Interviewer: The target is a DUF7006 family protein from Enterococcus casseliflavus, and the binder is a nanobody, numbered sequentially along its chain.

Target sequence: MIEIVNNDVFDNAEAYFEYFDKKCVELGKYERNYKVVEEIKKICGEMLEAINAITPDTFFNSVSKILGYDARLQILIEMANEFPMLSSEQVIELSRKEYKSYSKELCGYFLKDVVPHSLYFSVN

Starting design: EVQLQASGGGLVQAGGSLRLSCAASRSKGIIWLMGWYRQAPGKQRELVASIARSGFAKYPDSVKGRFAISRDNAENTVYLQMNSLKPEDTAVYYCNTRLLGGEEFWGQGTQVTVSS

Modelled complex:
């Protein structure tokens, strides 16, 4: 897993998105995954927008969004691979439900323990 | 590292029921899958049930309709309710966790014996 937590994500951003490009190629070999591939690309686009919008005033909120996007991307890929009997629509729906089950824990961890300098540009 | 402590095995007559439980230690990662595998003597370990944090579960055909997996996310505990047990369900049952990102951990196993 490419970890996006804080500061080092900008140093690794090209490798990070290349990883998901590769995952999209692998998933896209099967028609049942086409909508999952489109969802991954959509989330990557939104993530890139959040990265490019980082300012000192938006830093904490932007990093929180980026960590949420990273979790959503990982869940989509793992759900598609672990449950190949599901359609793309089912994978997307269940992945959103799965993400909701984690979101309080991710938010709590992020708000309490994130050190902007070390975590902003490092992979945890 | 996730440490797993399983309980609930034993001897039961065919047609009977058992409930297995397995508690996972707290970890830095997110435990996304919890599940049960089993291994009978001379056979390969096989999936019995797996459940995601959201509650979505999967089962092989051999146990579908007879076994039910559930989990308590607050306690990081997974349960396997085994009903209508058959002698062919006799095996060592292992609990398993997988963190988001793929790292897996295994319990020590618990013997389930179903007499005819």
């Amino acid at each position: 897993m490419i970890e996006i937590v804080n500061n080092d994500v900008f140093d690794n951003a090209e490798a990070y998105f290349e990883y998901f490009d590769k995952k999209c190629v692998e998933l896209g070999k099967y028609e049942r995954n086409y909508k999952v591939v489109e969802e991954i690309k959509k989330i990557c686009g939104e993530m890139l927008e959040a990265i490019n919008a980082i300012t000192p005033d938006t830093f904490f909120n932007s990093v929180s969004k980026i960590l949420g996007y990273d979790a959503r991307l990982q869940i989509l890929i793992e759900m598609a691979n672990e449950f190949p009997m599901l359609s793309s629509e089912q994978v997307i729906e269940l992945s959103r439900k799965e993400y909701k089950s984690y979101s309080k824990e991710l938010c709590g961890y992020f708000l309490k323990d994130v050190v902007p300098h070390s975590l902003y540009f490092s992979v945890n | 590292e996730v440490q797993l402590q399983a309980s609930g095995g034993g001897l039961v007559q065919a047609g009977g029921s058992l409930r297995l439980s397995c508690a996972a230690s707290r970890s830095k990662g997110i435990i996304w899958l919890m599940g049960w595998y089993r291994q009978a003597p001379g056979k390969q370990r096989e999936l019995v049930a797996s459940i995601a944090r959201s509650g979505f579960a999967k089962y092989p055909d051999s146990v579908k309709g007879r076994f039910a997996i559930s989990r308590d996310n607050a306690e990081n505990t997974v349960y396997l309710q085994m009903n209508s047990l058959k002698p062919e369900d006799t095996a060592v049952y292992y609990c398993n966790t997988r963190l988001l990102g793929g790292e897996e951990f295994w319990g020590q196993g618990t013997q389930v014996t179903v007499s005819s």

How does it sit?

Designer: Every structure and outcome here is computed, with no experimental check. The nanobody lies against a mostly helical surface rich in glutamate. In CDR1, I30 touches the target's Y102 and L106, and W32 covers its E78 to F83 region. CDR2 reaches the target's F83, L94, E98 and E105. In CDR3, R98 forms a salt bridge with the target's E82, and L100 rests on its Q74 and I75.

Interviewer: The first step is W to F at position 32. The tryptophan hydrogen-bonds to the target's E78 and touches E78, M79, E82 and F83. What happens?

Designer: The design is predicted to bind better and becomes the baseline. Phenylalanine keeps the packing on E78 and M79, while the binder's L33 picks up the target's F83. The smaller ring probably fits more easily.

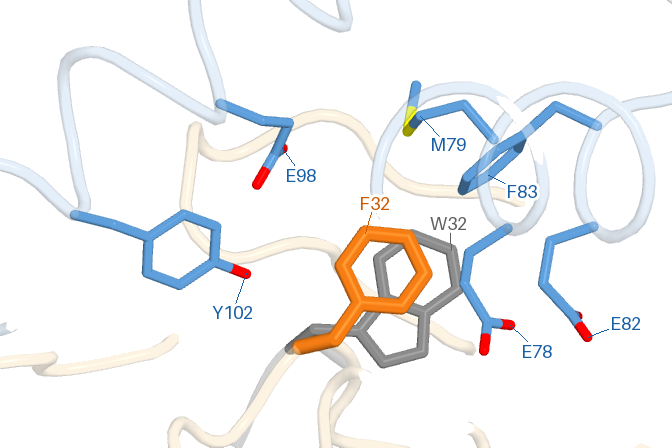
W to F at position 32 near the target's E78, M79, E82 and F83, with the old side chain gray, the new one orange and target residues blue. Each close-up shows one of several predicted models, with close polar atoms joined by dashes; the discussion ignores those that don't recur across predictions.

Interviewer: Next come F to R at position 32 and R to L at position 53. The binder's R53 touches the target's E98, S101 and Y102 and pairs with E105.

Designer: That is a large predicted loss, so the baseline stays. No reliable pose emerges, and neither mutation can be blamed separately.

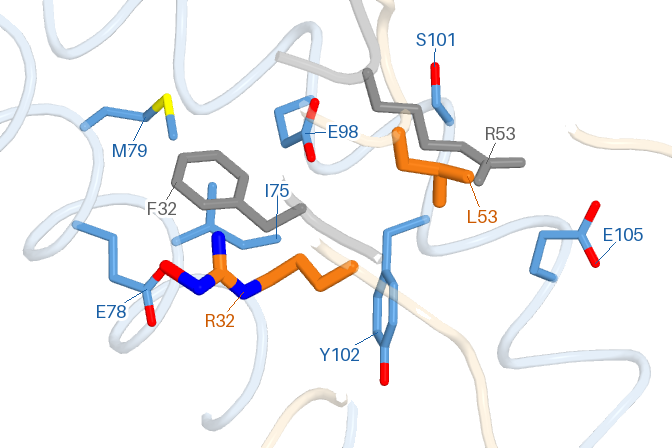
F to R at position 32 and R to L at position 53, near the target's E78, M79, Y102 and E105.

Interviewer: What about R to Q at position 53, replacing that same arginine?

Designer: It ranks higher and is carried forward. Glutamine hydrogen-bonds to the target's S101 and E105, keeping the backbone bond to E98 and the packing on Y102. A shorter, neutral side chain seems to fit here better than one offering a salt bridge.

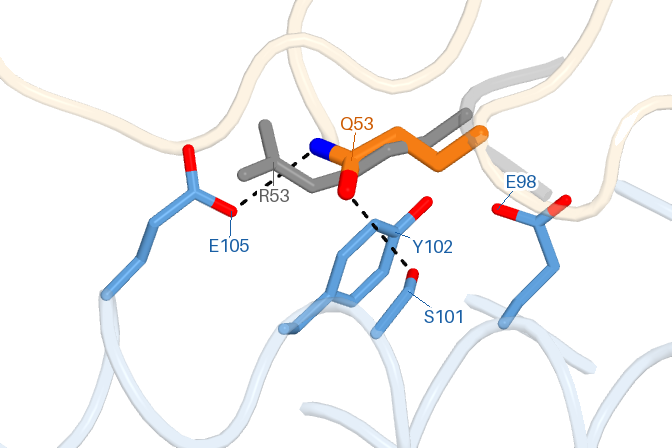
R to Q at position 53, with the target's E98, S101, Y102 and E105.

Interviewer: Now F to Y at position 32 with S to G at position 54. The ring touches the target's E78, M79 and E98, and the serine touches K97 and hydrogen-bonds to E98.

Designer: The pair is predicted to bind far worse and is dropped. With no trustworthy pose, contacts cannot explain why.

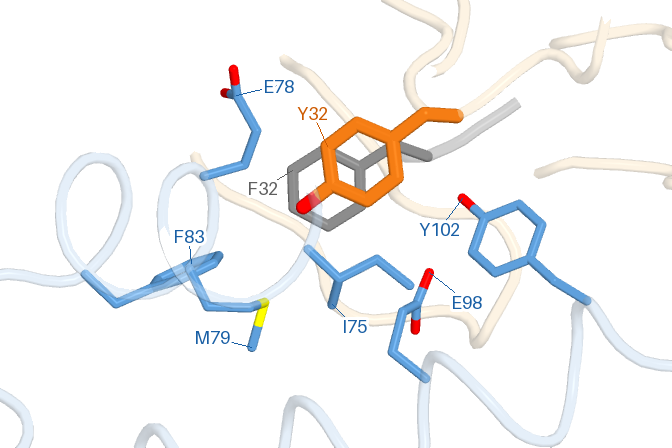
F to Y at position 32, near the target's E78, M79 and E98.

Interviewer: And K to F at position 58? That CDR2 lysine touches the target's F83 and holds E82 by a salt bridge and a hydrogen bond to its backbone.

Designer: It ranks much lower. The ring lies on the target's F83 and M85, but cannot make either polar link to E82, which likely matters more.

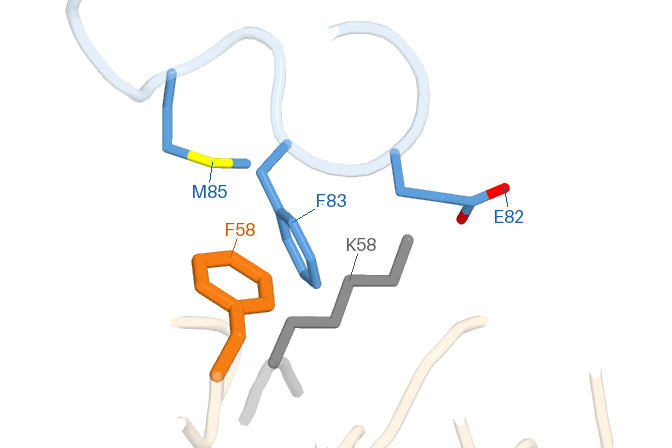
K to F at position 58, with the target's E82, F83 and M85.

Interviewer: Then G to R at position 29 and A to L at position 52. The glycine has no lasting contact, and the alanine only grazes the target's E98.

Designer: Together they give a predicted gain and form the new baseline. R29 meets the target's N7, while L52 reaches M79, F83, L94 and E98. The binder's F32 loses its contact with E98, and L33 with F83. Filling that largely hydrophobic patch is a plausible benefit, but the credit cannot be divided.

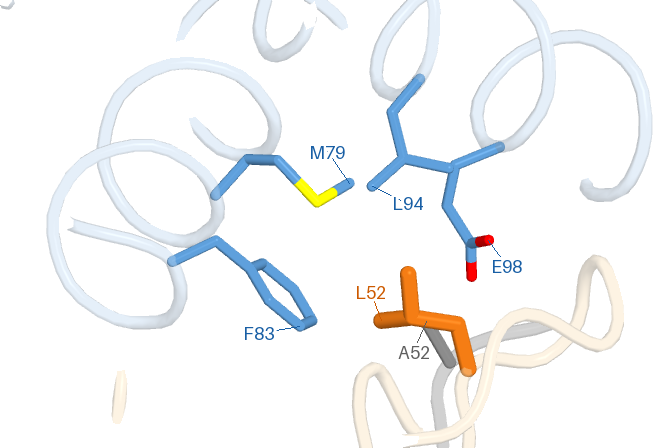
A to L at position 52, among the target's M79, F83, L94 and E98.

Interviewer: How does F to Y at position 32 fare alone, with the ring now on the target's E78 and M79?

Designer: It is predicted to bind worse. Tyrosine keeps both contacts and adds a hydrogen bond to E78, as tryptophan does. That bond may not repay the cost of fitting a larger, more polar ring.

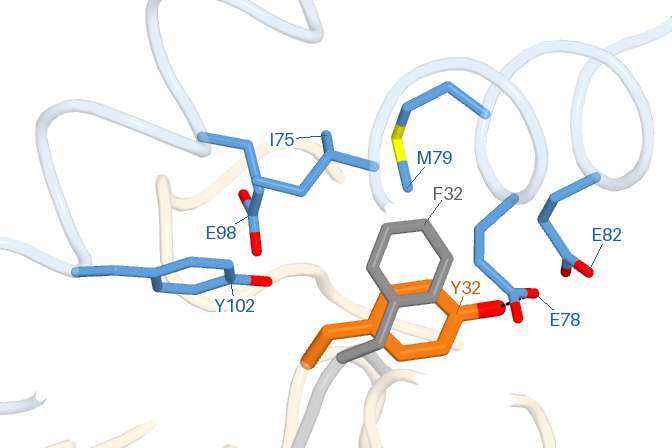
F to Y at position 32, beside the target's E78 and M79.

Interviewer: Take S to A at position 54. The serine touches the target's K97 and bonds to E98 through both backbone and side chain.

Designer: It ranks about the same, so serine stays. Alanine keeps the backbone bond and packing on E98, suggesting the hydroxyl is dispensable.

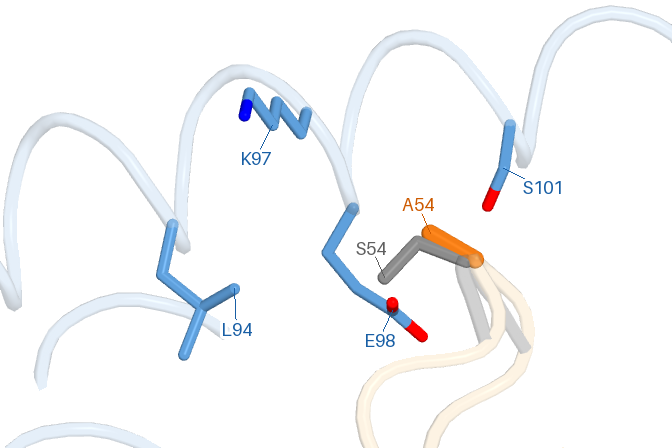
S to A at position 54, near the target's K97 and E98.

Interviewer: What of L to Y at position 100, where leucine rests on the target's Q74 and I75?

Designer: A large predicted loss follows. Tyrosine retains both and reaches the target's V5, but the binder's I30 loses E105 and its S54 loses K97. The bulkier ring may shift the whole nanobody.

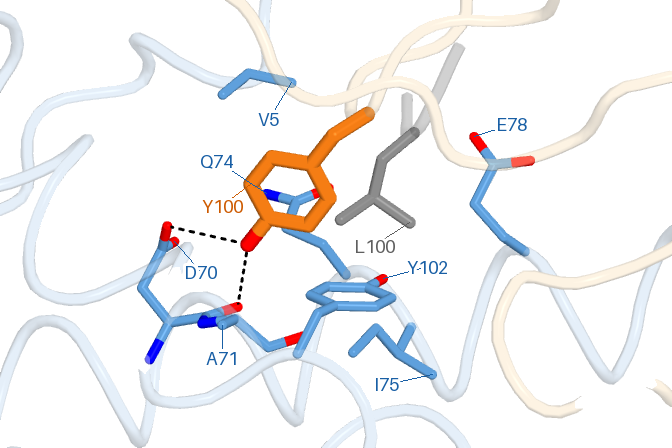
L to Y at position 100, with the target's V5, Q74 and I75.

Interviewer: And S to R at position 54, the serine against the target's K97 and E98?

Designer: This ranks far lower. Arginine touches K97, E98 and S101, but both hydrogen bonds to E98 vanish and no salt bridge appears. Its bulk probably displaces the loop, and nearby K97 shares its charge.

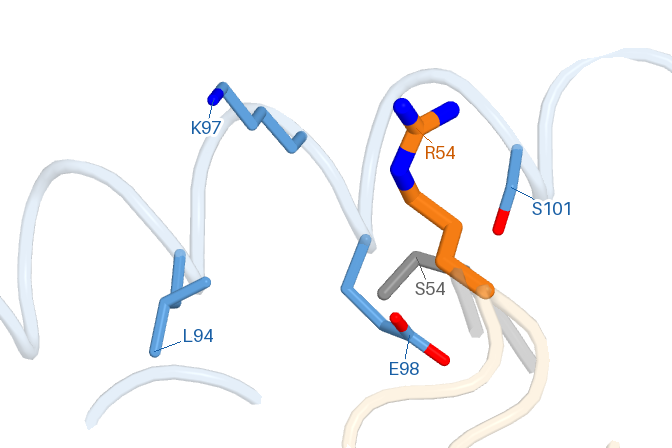
S to R at position 54, with the target's K97, E98 and S101.

Interviewer: Next is I to V at position 30. Isoleucine spans the target's Y102, E105 and L106.

Designer: That is a predicted loss. Valine touches only Y102, apparently too short to reach the others.

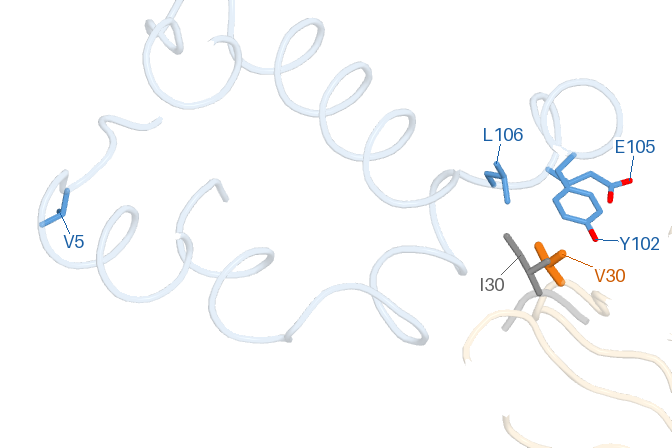
I to V at position 30, near the target's Y102, E105 and L106.

Interviewer: How about L to Q at position 100, replacing the leucine on the target's Q74 and I75?

Designer: The design is predicted to bind much worse. Glutamine only brushes Q74 and E78, and the binder's G102 loses its backbone bond to E78. A polar amide seems a poor substitute for hydrocarbon against I75.

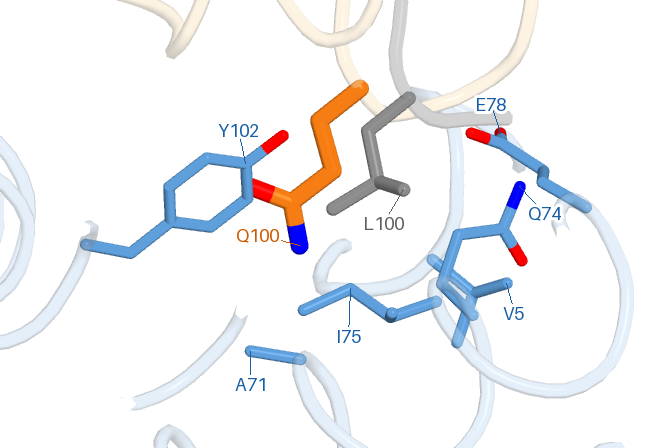
L to Q at position 100, near the target's Q74, I75 and E78.

Interviewer: And I to L at position 30, again starting from contacts with the target's Y102, E105 and L106?

Designer: It ranks lower. Leucine keeps Y102 and E105 but trades L106 for the target's I2, and new backbone bonds elsewhere do not compensate. Valine also misses L106, so isoleucine's length and branching may both matter.

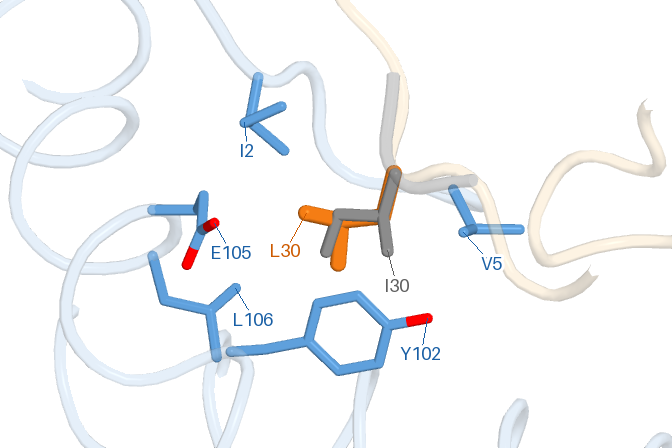
I to L at position 30, with the target's I2, Y102, E105 and L106.

Interviewer: Now F to V at position 32, removing the ring from the target's E78 and M79.

Designer: The result is a predicted loss. Valine makes only glancing contact with the target's M79, E98 and Y102, and likely leaves the space underfilled.

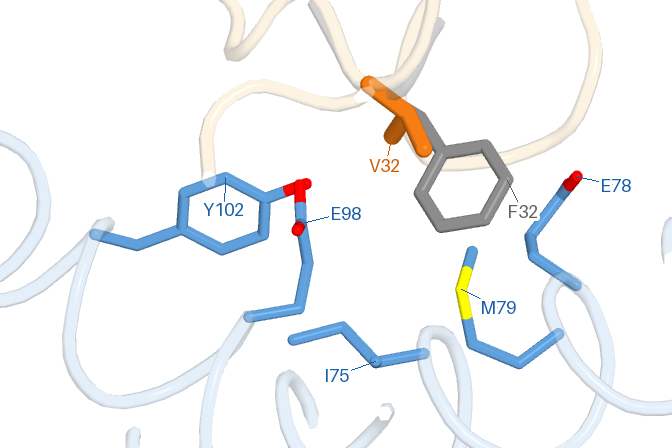
F to V at position 32, among the target's E78, M79, E98 and Y102.

Interviewer: What about K to T at position 28 with F to Y at position 56? The lysine pairs with the target's D113, and the ring lies on its F83 and L94.

Designer: The ranking is essentially unchanged, and the baseline holds. Threonine makes no lasting contact, while tyrosine keeps both partners. The salt bridge looks expendable, unless the two mutations offset each other.

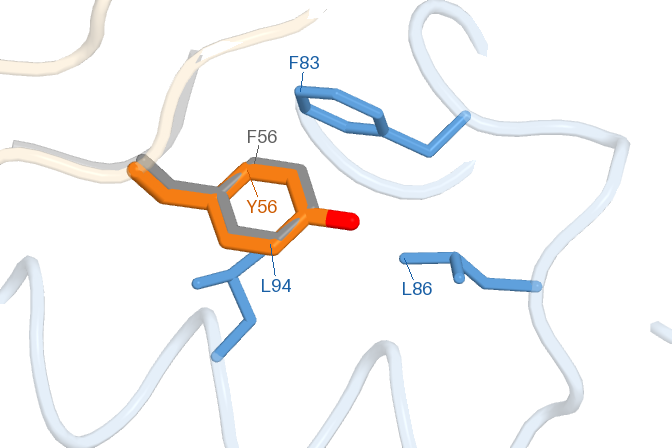
F to Y at position 56, with the target's F83, L86 and L94.

Interviewer: Then S to L at position 54, where serine touches the target's K97 and bonds to E98?

Designer: It is predicted to bind worse. Leucine keeps the backbone bond and reaches the target's S101, but the binder's Q53 loses its bond to E105. The added bulk may nudge that neighbor aside.

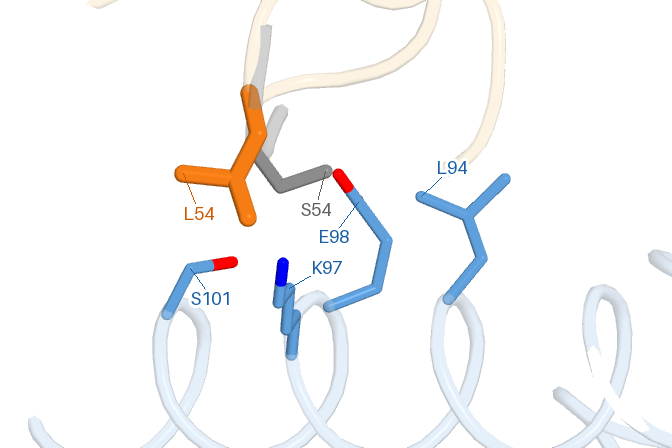
S to L at position 54, beside the target's K97, E98 and S101.

Interviewer: And S to D at position 54, from the same contacts with the target's K97 and E98?

Designer: This ranks lower. Aspartate keeps the packing and the backbone bond, but puts a negative charge close to E98, which probably repels it.

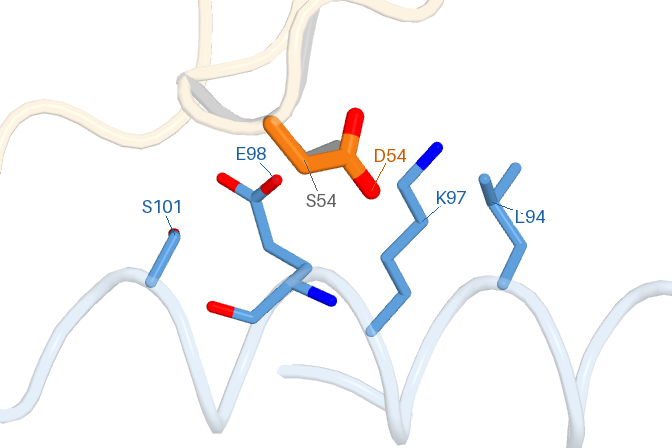
S to D at position 54, near the target's K97 and E98.

Interviewer: What does F to E at position 32 do to the ring's site on the target's E78 and M79?

Designer: It brings a large predicted loss. Glutamate loses M79 and sits against the like-charged E78, while the binder's Q53 loses its backbone bond to the target's E98. Repulsion and lost packing likely combine.

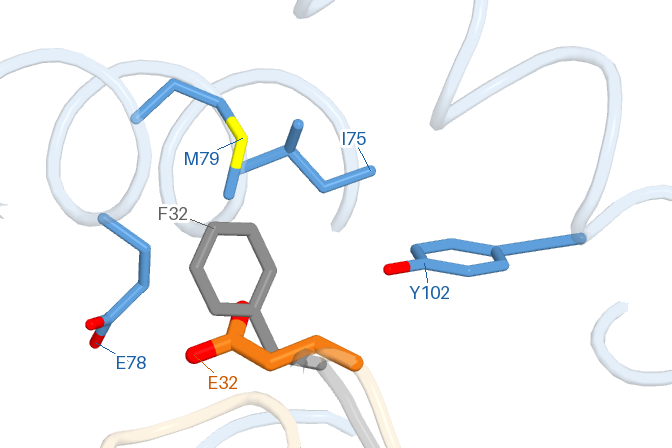
F to E at position 32, beside the target's E78 and M79.

Interviewer: Consider Q to R at position 53. Glutamine rests on the target's Y102 and hydrogen-bonds to E98, S101 and E105.

Designer: It ranks far lower. Arginine regains the E105 salt bridge but loses the backbone bond to E98, and the binder's I30 loses E105. The longer side chain may crowd this spot.

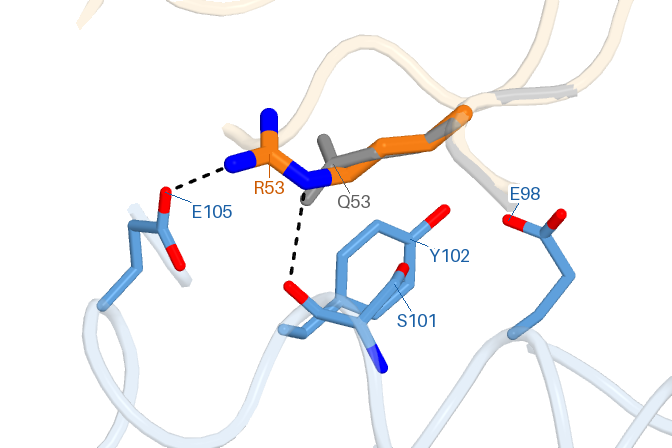
Q to R at position 53, with the target's E98, S101, Y102 and E105.

Interviewer: Which design is best overall?

Designer: The one carrying G to R at position 29, W to F at position 32, A to L at position 52 and R to Q at position 53. It is predicted to bind far better than the start, with moderate confidence in the modelled interface.

Final design: EVQLQASGGGLVQAGGSLRLSCAASRSKRIIFLMGWYRQAPGKQRELVASILQSGFAKYPDSVKGRFAISRDNAENTVYLQMNSLKPEDTAVYYCNTRLLGGEEFWGQGTQVTVSS

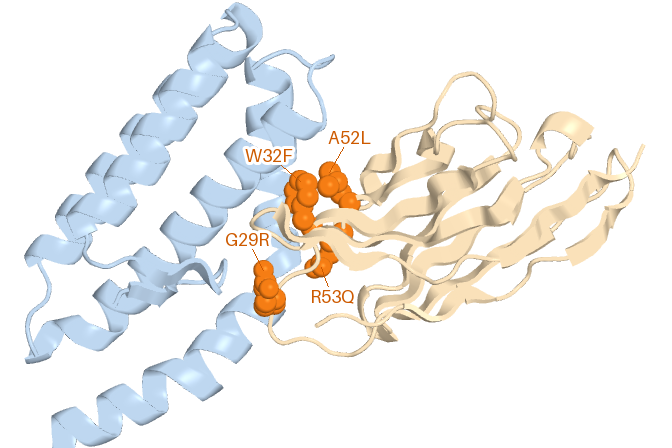
The whole final complex, with the target pale blue, the binder pale orange and the side chains that differ from the start as orange spheres.

Interviewer: What does this target want from a binder?

Designer: The predictions favor closely fitted hydrophobic side chains: I30 on the target's Y102 and L106, F32 on its E78 and M79, and L100 on its Q74 and I75. The binder's L52 and F56 cover the target's F83 and L94, though L52's benefit is only seen together with R29.

Around those, they favor neutral glutamine at binder position 53, and a small serine or alanine at 54 that preserves the backbone bond to the target's E98. The binder's K58 should keep its hold on the target's E82. Its R98 pairs with the target's E78 and E82, but is never varied.

They argue against acids at binder positions 32 and 54, larger or much smaller side chains at 32, bulk at 54, and tyrosine or glutamine at 100. Even on this acidic surface, arginine at 53 or 54 is disfavored, so fit appears to count for more than opposite charge alone.